Side-chain substitutions in an antibody Fv designed against LgtD

The target was LgtD from Neisseria: MQPLVSVLICAYNVEKYFAQSLSAVVGQTWRNLDILIVDDGSTDGTPAIARRFQEQDGRIRIISNPRNLGFIASLNIGLDELAKSGGGGGIYCAHRCRRYCLPRLD

The starting design was an antibody Fv: VH: QVQLVQSGAEVKKPGSSVKVSCKASGGTFSKHEYNWVRQAPGQGLEWMGGIDLLYDYTNYAQKFQGRVTITADKSTSTAYMELSSLRSEDTAVYYCARPALYSKGRGWYMAVWGQGTTVTVSS VL: QSVLTQPPSASGTPGQRVTISCSGSSSLNVFTKINWYQQLPGTAPKLLIYDNNKRASGVPDRFSGSKSGTSASLAISGLQSEDEADYYCAALHLAELEGVFGGGIKLTVL

Folding the sequences together gives this model.
Amino acid sequence: MQPLVSVLICAYNVEKYFAQSLSAVVGQTWRNLDILIVDDGSTDGTPAIARRFQEQDGRIRIISNPRNLGFIASLNIGLDELAKSGGGGGIYCAHRCRRYCLPRLD
Amino acid sequence: QVQLVQSGAEVKKPGSSVKVSCKASGGTFSKHEYNWVRQAPGQGLEWMGGIDLLYDYTNYAQKFQGRVTITADKSTSTAYMELSSLRSEDTAVYYCARPALYSKGRGWYMAVWGQGTTVTVSS
Amino acid sequence: QSVLTQPPSASGTPGQRVTISCSGSSSLNVFTKINWYQQLPGTAPKLLIYDNNKRASGVPDRFSGSKSGTSASLAISGLQSEDEADYYCAALHLAELEGVFGGGIKLTVL
């Protein structure tokens, strides 16, 4: 019944906040989500945390950059992937300060 | 197939530190998560912390934050847990444990356990 | 609140079926999949069930696990005297990244 909403999360070295942030996203009352994490070559626990959440929630997909390519590159990588999967009106969330944006259909 | 062999029993005075070793054999070491669990006499199991060697990421139970340090030496296939500022209530058996298989999206669990290391803290 | 709650004890007679429970304060969804451990006196814990309902290698099929939204259960059918042990549920709390064991349940075989 709910239309699919895509959530794009770009992450780099956010181990301190990432579990709490992902917990909030997976707990959204809107259940029909495609959650794409782009890990931008993190050197801390960020990828381990992303994997833990993916193991528990099949809506989560992960792209790992081979090194830190920067925010803009990671954003474009994520948007290109969402375009392939035919995701609905995706709302982008830049994750550097534990800020989340629910996807906007408008 | 994988075995975890821990260091021997220790008797310690309050205020000192203990470092327990956990040597892995019969499998790969560097791609696995190693957890430390303790059990005081007559009590239940208590998770202390763990290290994920694939991502080189360590986390600790809030109760032990600041007193516990978990490390590993990949060249000797050995994980370590050090507990400082020991008190009598730290008297317990300390276990290391890990999954049976390398992780392919599997959950958090402990399939292979060391034999346990008894640490007695007495004045 | 990162707590897994188990009753302190349970009992059964040989040949019967016993169900051992494990519950969170409101829901188990804050945790990873549940695993179950058996501990015989004086020994290290032994994994029985992982991923809510999968048996570890060498565990008899009379042991089974299940999970609902509010609780998890370990069932032991065809109860035997050697099943007398302590049983723990465990999981990782996802937001806190903290491993949690239930308080344990002593199963007595009468």

All structures and binding outcomes described here were computed, and none was measured.

The first trial changed L:leucine 94 to serine (H: and L: mark the binder's heavy and light chains, each numbered sequentially; target residues have no prefix). In CDR-L3, L:Leu94 had rested against Phe53 and Gln56. Under this substitution, predicted affinity for the target went down sharply. The variant could not be placed on the target with confidence. Serine was probably too short and polar to fill the space that leucine had fitted beside the Phe53 ring.

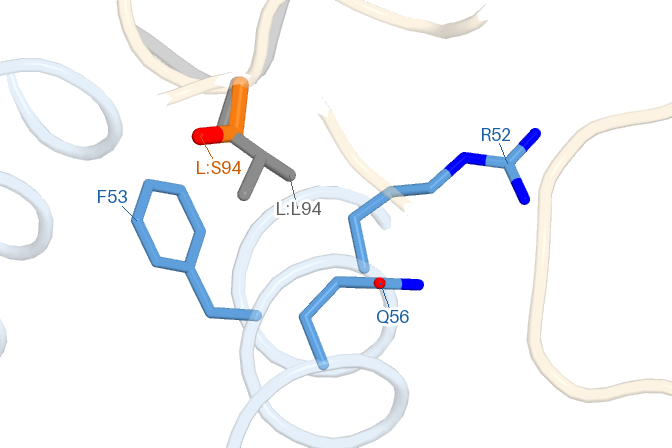
L:leucine 94 to serine, overlaid on the earlier pose, with the old side chain gray, the new one orange, and target residues Arg52, Phe53 and Gln56 blue. Dashes in these pictures mark polar contacts in a single prediction; some don't hold up in repeat predictions, and the text doesn't count them.

The second trial changed L:phenylalanine 31 to valine in CDR-L1, where the aromatic ring had made no consistent contact with the target. Under this substitution, the computed affinity of the binder moved upward, and the variant became the working design. L:Val31 lay against Val26 and Asp57. Elsewhere, H:Tyr55 gained a hydrogen bond to Arg51, while L:Lys33 gained one to the Glu55 backbone and packed against Gln56, from which L:Thr32 loosened. The compact valine may have fitted where the ring could not, letting the interface settle differently.

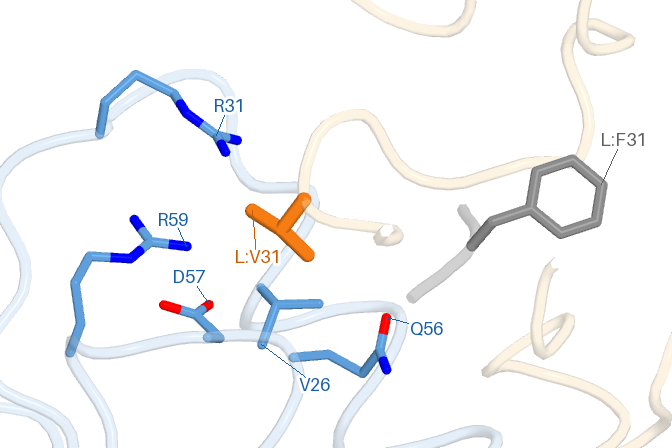
L:phenylalanine 31 to valine, overlaid on the new pose, with Val26, Arg31, Gln56, Asp57 and Arg59.

The third trial changed L:glutamate 96 to glutamine in CDR-L3. The glutamate had only grazed Gln20. With glutamine in place, the target was predicted to be engaged far worse than by the working design. No reliable binding pose emerged. Because the two side chains are nearly the same size, the negative charge may have mattered, although the contacts did not show how.

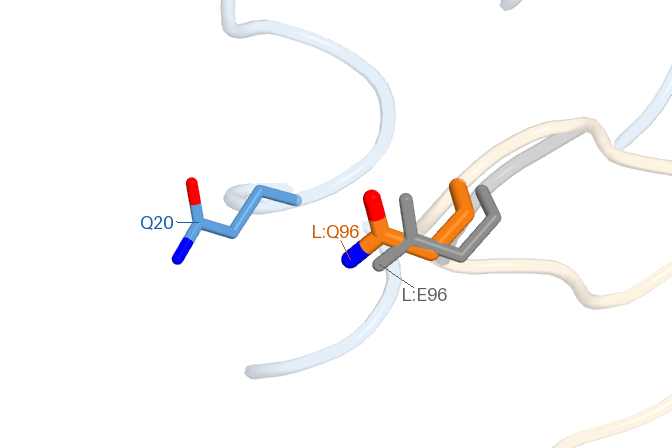
L:glutamate 96 to glutamine, beside Gln20.

The fourth trial changed H:tyrosine 57 to isoleucine in CDR-H2. The tyrosine had covered Gly45, Ala48 and Ile49 on a target helix. Under this substitution, modelled affinity for the target fell steeply, and the binder's position became uncertain. Glycine and alanine leave a shallow surface on a helix, which a flat ring probably covered better than a shorter, branched side chain.

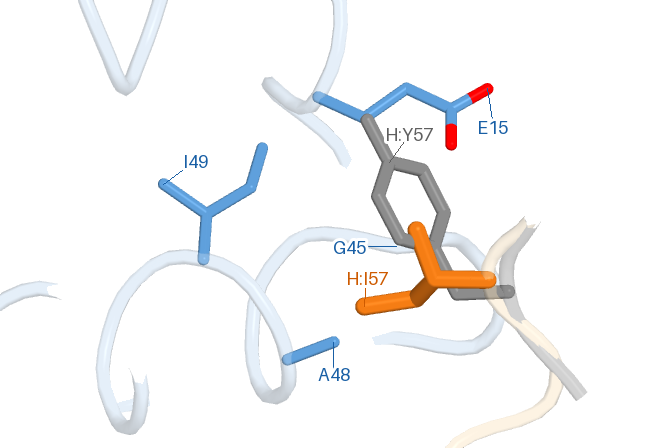
H:tyrosine 57 to isoleucine, overlaid on the earlier pose, with Glu15, Gly45, Ala48 and Ile49.

The fifth trial changed L:asparagine 29 to threonine in CDR-L1, where the asparagine had brushed Ser23, Val26 and Gly27. Under this substitution, the binder's expected affinity moved far downward. L:Thr29 kept no persistent contact with the target. Such light contacts hardly explained so large a loss, but threonine branches close to the backbone and may have altered the loop's shape.

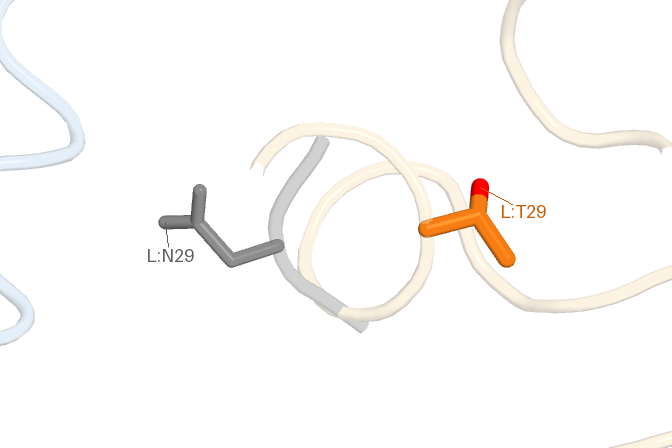
L:asparagine 29 to threonine, overlaid on the new pose, with no target residue near enough to draw.

The sixth trial changed H:arginine 106 to serine in CDR-H3. The arginine had made marginal contact with Glu55. With serine in place, predicted engagement of the target was much poorer than with the working design. The complex could not be modelled confidently. Opposite charges attract without tight packing, so the substitution may have removed a useful attraction to Glu55.

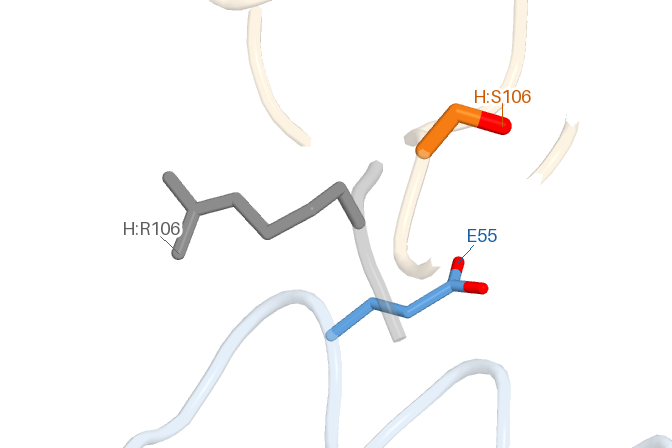
H:arginine 106 to serine, beside Glu55.

The seventh trial changed H:tyrosine 55 to leucine in CDR-H2. The tyrosine had lain against Pro47, Ala48 and Arg51 and formed a hydrogen bond to Arg51. Under this substitution, computed affinity for the target dropped greatly, and no dependable pose remained. Leucine retained hydrophobic character but presumably could not reproduce the fit of the ring and its hydroxyl.

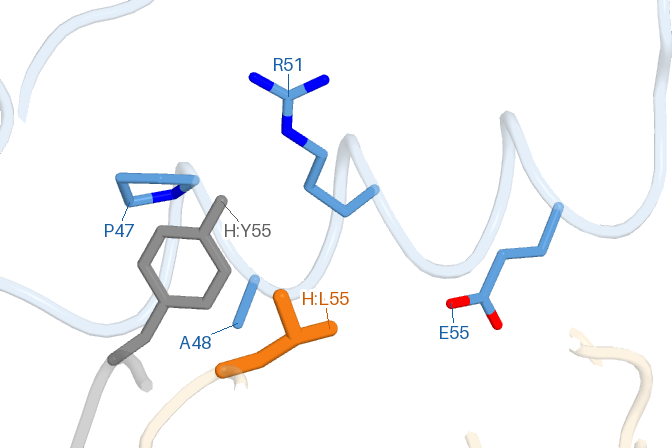
H:tyrosine 55 to leucine, with Pro47, Ala48, Arg51 and Glu55.

The eighth trial changed L:threonine 32 to leucine in CDR-L1, where the threonine had just reached Gln56. Under this substitution, the predicted affinity of the binder moved downward. L:Leu32 also touched Gln56 only lightly, while L:Leu28 gained packing against Ser23 and L:Leu97 against Arg52. These contacts did not explain the decline, a reminder that added packing need not improve a design.

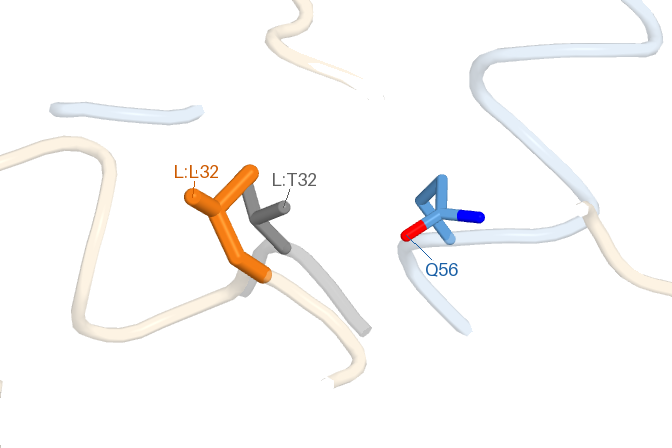
L:threonine 32 to leucine, beside Gln56.

The ninth trial changed L:leucine 94 to isoleucine, at the CDR-L3 position that met Phe53 and Gln56. With isoleucine in place, the target was expected to be engaged far less well than by the working design. The variant had no well-defined placement. Since these residues are isomers, the site appeared to depend on where the side chain branched, beyond size and hydrophobicity alone.

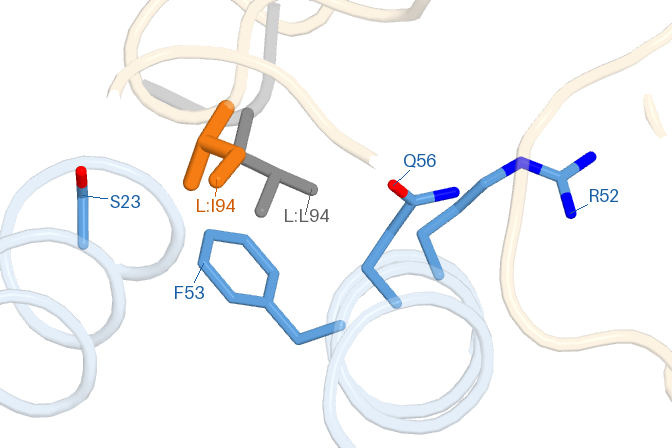
L:leucine 94 to isoleucine, overlaid on the earlier pose, with Ser23, Arg52, Phe53 and Gln56.

The tenth trial changed L:leucine 94 to phenylalanine, again replacing the side chain against Phe53 and Gln56. Under this substitution, modelled affinity for the target went down sharply, and the pose was unreliable. The rigid ring may have been too bulky. Taken with serine and isoleucine, it suggested a site closely matched to leucine's shape.

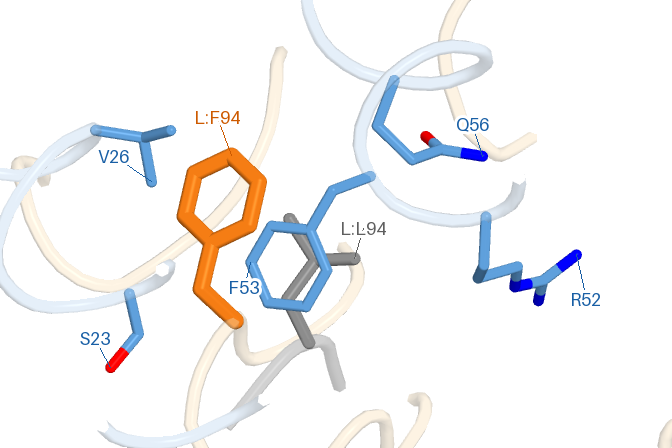
L:leucine 94 to phenylalanine, with Ser23, Val26, Arg52, Phe53 and Gln56.

The eleventh trial changed H:glycine 105 to tyrosine in CDR-H3. The glycine had held no lasting contact with the target. Under this substitution, the binder's computed affinity moved steeply downward. No convincing pose was available to explain the loss. Glycine permits backbone angles that other residues disfavor, so tyrosine may have distorted the loop or simply lacked room.

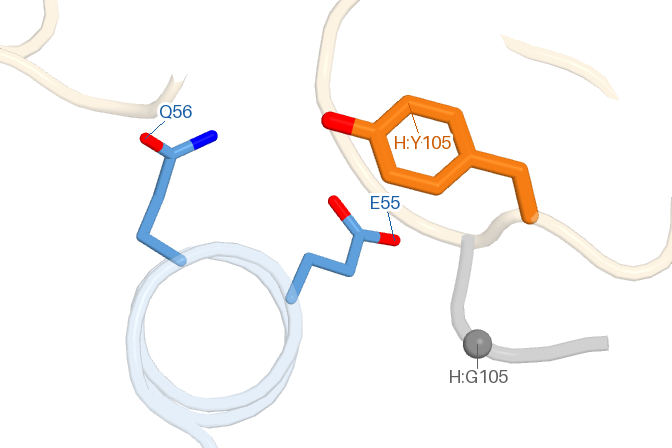
H:glycine 105 to tyrosine, overlaid on the earlier pose, with Glu55 and Gln56.

The twelfth trial changed H:tyrosine 55 to tryptophan, replacing the CDR-H2 residue that covered Pro47, Ala48 and Arg51 and hydrogen-bonded to the arginine. With tryptophan in place, the target was predicted to be engaged much worse than by the working design. The binding arrangement was uncertain. As neither leucine nor a larger aromatic served here, tyrosine's particular dimensions, its hydroxyl or both probably mattered.

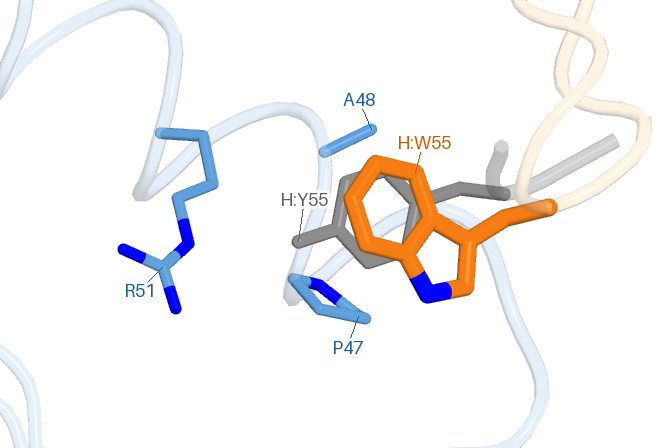
H:tyrosine 55 to tryptophan, overlaid on the earlier pose, with Pro47, Ala48 and Arg51.

The thirteenth trial changed L:valine 30 to tyrosine in CDR-L1. The valine had skimmed the target's Arg31. Under this substitution, expected affinity for the target fell a long way. L:Tyr30 merely brushed Val26, while L:Val31 lost its packing against Val26 and H:Tyr55 lost its packing against Pro47. The large ring may have displaced its neighbor and shifted the binder enough to disturb the heavy chain's contacts.

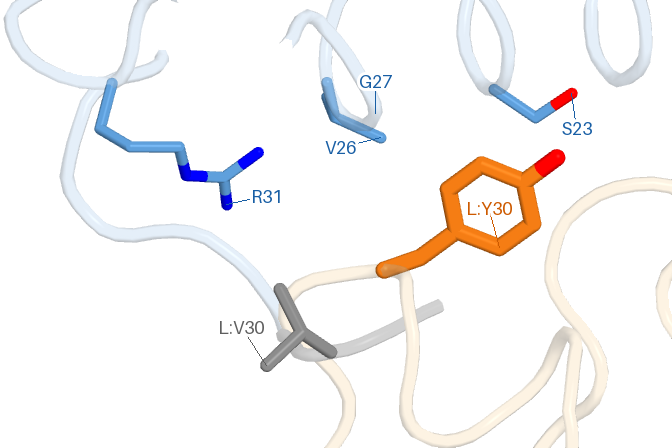
L:valine 30 to tyrosine, with Ser23, Val26, Gly27 and Arg31.

The fourteenth trial changed L:leucine 92 to tyrosine in CDR-L3, where the leucine had leaned against Arg52. Under this substitution, the predicted affinity of the binder moved far upward, and the variant, which retained L:Val31, became the working design. L:Tyr92 still packed against Arg52. L:Asn29 gained packing against Val26 and L:Leu94 against Arg52, although L:Lys33 lost its hydrogen bond to the Glu55 backbone. An aromatic ring can attract arginine's flat, positively charged end, and this cation–pi interaction, together with the added packing, offered a plausible explanation.

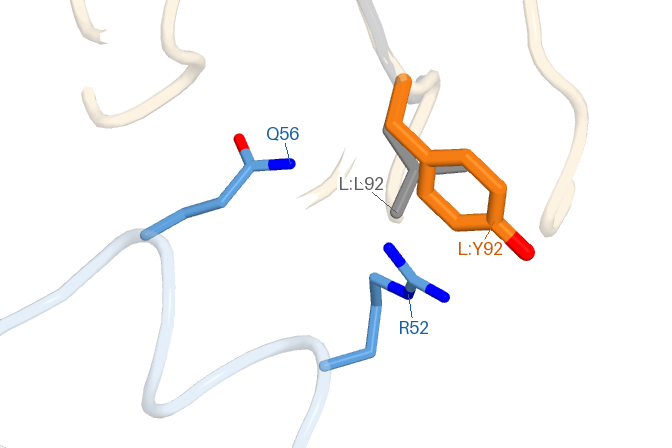
L:leucine 92 to tyrosine, with Arg52 and Gln56.

The fifteenth trial changed H:glutamate 33 to aspartate in CDR-H1. The glutamate had formed a salt bridge with Arg52. With aspartate in place, the target was predicted to be engaged about as well as by the working design, which kept its glutamate. H:Asp33 preserved the salt bridge, suggesting that a slightly shorter side chain was acceptable if its charge still reached Arg52.

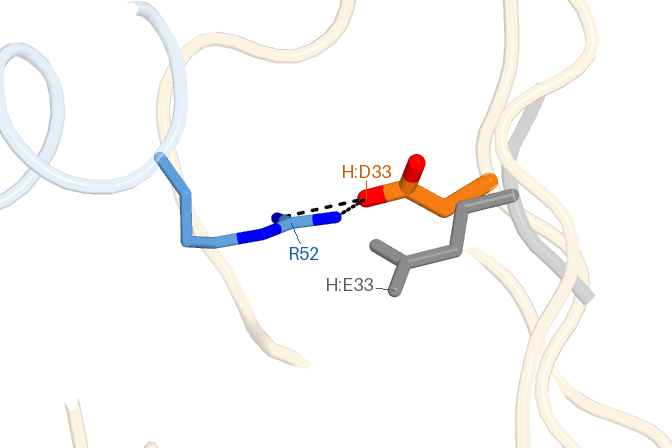
H:glutamate 33 to aspartate, beside Arg52.

The sixteenth trial changed H:arginine 106 to serine, this time in the design carrying L:Tyr92. The CDR-H3 arginine had again only grazed Glu55. Under this substitution, computed affinity for the target went down sharply. H:Ser106 kept a faint contact with Glu55, and L:Asn29 lost its packing against Val26. The loss in both backgrounds suggested that arginine contributed through charge or loop shape, although the contacts did not settle which.

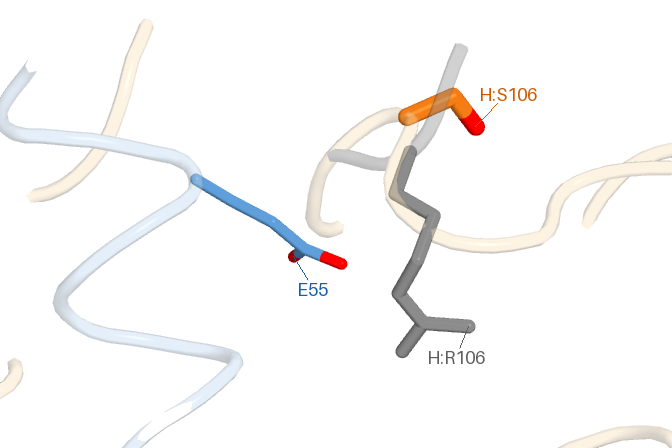
H:arginine 106 to serine, shown with Glu55.

The best design overall combined L:phenylalanine 31 to valine with L:leucine 92 to tyrosine. Its interface was modelled with confidence, and it was predicted to bind far better than the starting design.

Its sequence was: VH: QVQLVQSGAEVKKPGSSVKVSCKASGGTFSKHEYNWVRQAPGQGLEWMGGIDLLYDYTNYAQKFQGRVTITADKSTSTAYMELSSLRSEDTAVYYCARPALYSKGRGWYMAVWGQGTTVTVSS VL: QSVLTQPPSASGTPGQRVTISCSGSSSLNVVTKINWYQQLPGTAPKLLIYDNNKRASGVPDRFSGSKSGTSASLAISGLQSEDEADYYCAAYHLAELEGVFGGGIKLTVL

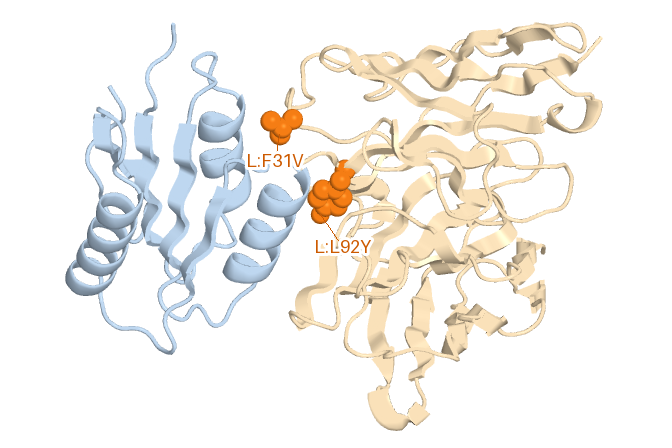
The whole final complex, with the target pale blue, the binder pale orange, and the substituted side chains L:Val31 and L:Tyr92 as orange spheres.

The predictions favored a binder that surrounded the helical residue Arg52, with either acidic side chain at H:33, tyrosine over leucine at L:92, and further packing from H:Trp108, which was never varied. Along the same stretch of target, they favored tyrosines at H:55 and H:57 over the surface from Gly45 to Arg51, and leucine at L:94 against Arg52, Phe53 and Gln56. Beside Val26 and Asp57, compact valine was preferred to phenylalanine at L:31, and L:Asn29 lay against Val26 with a hydrogen bond to the Ser23 backbone. Untested positions completed the interface: L:Lys33 and L:Ala95 made backbone hydrogen bonds to Gln56 and Gln20, respectively, and L:Leu97 rested on Ala19 and Ile49.

The predictions disfavored every replacement tried for L:Leu94, H:Tyr55 and H:Tyr57, as well as added bulk at L:Val30, L:Thr32 and H:Gly105. They also favored keeping L:Asn29, the acidic L:Glu96 and the basic H:Arg106, even where these side chains made only light contact with the target.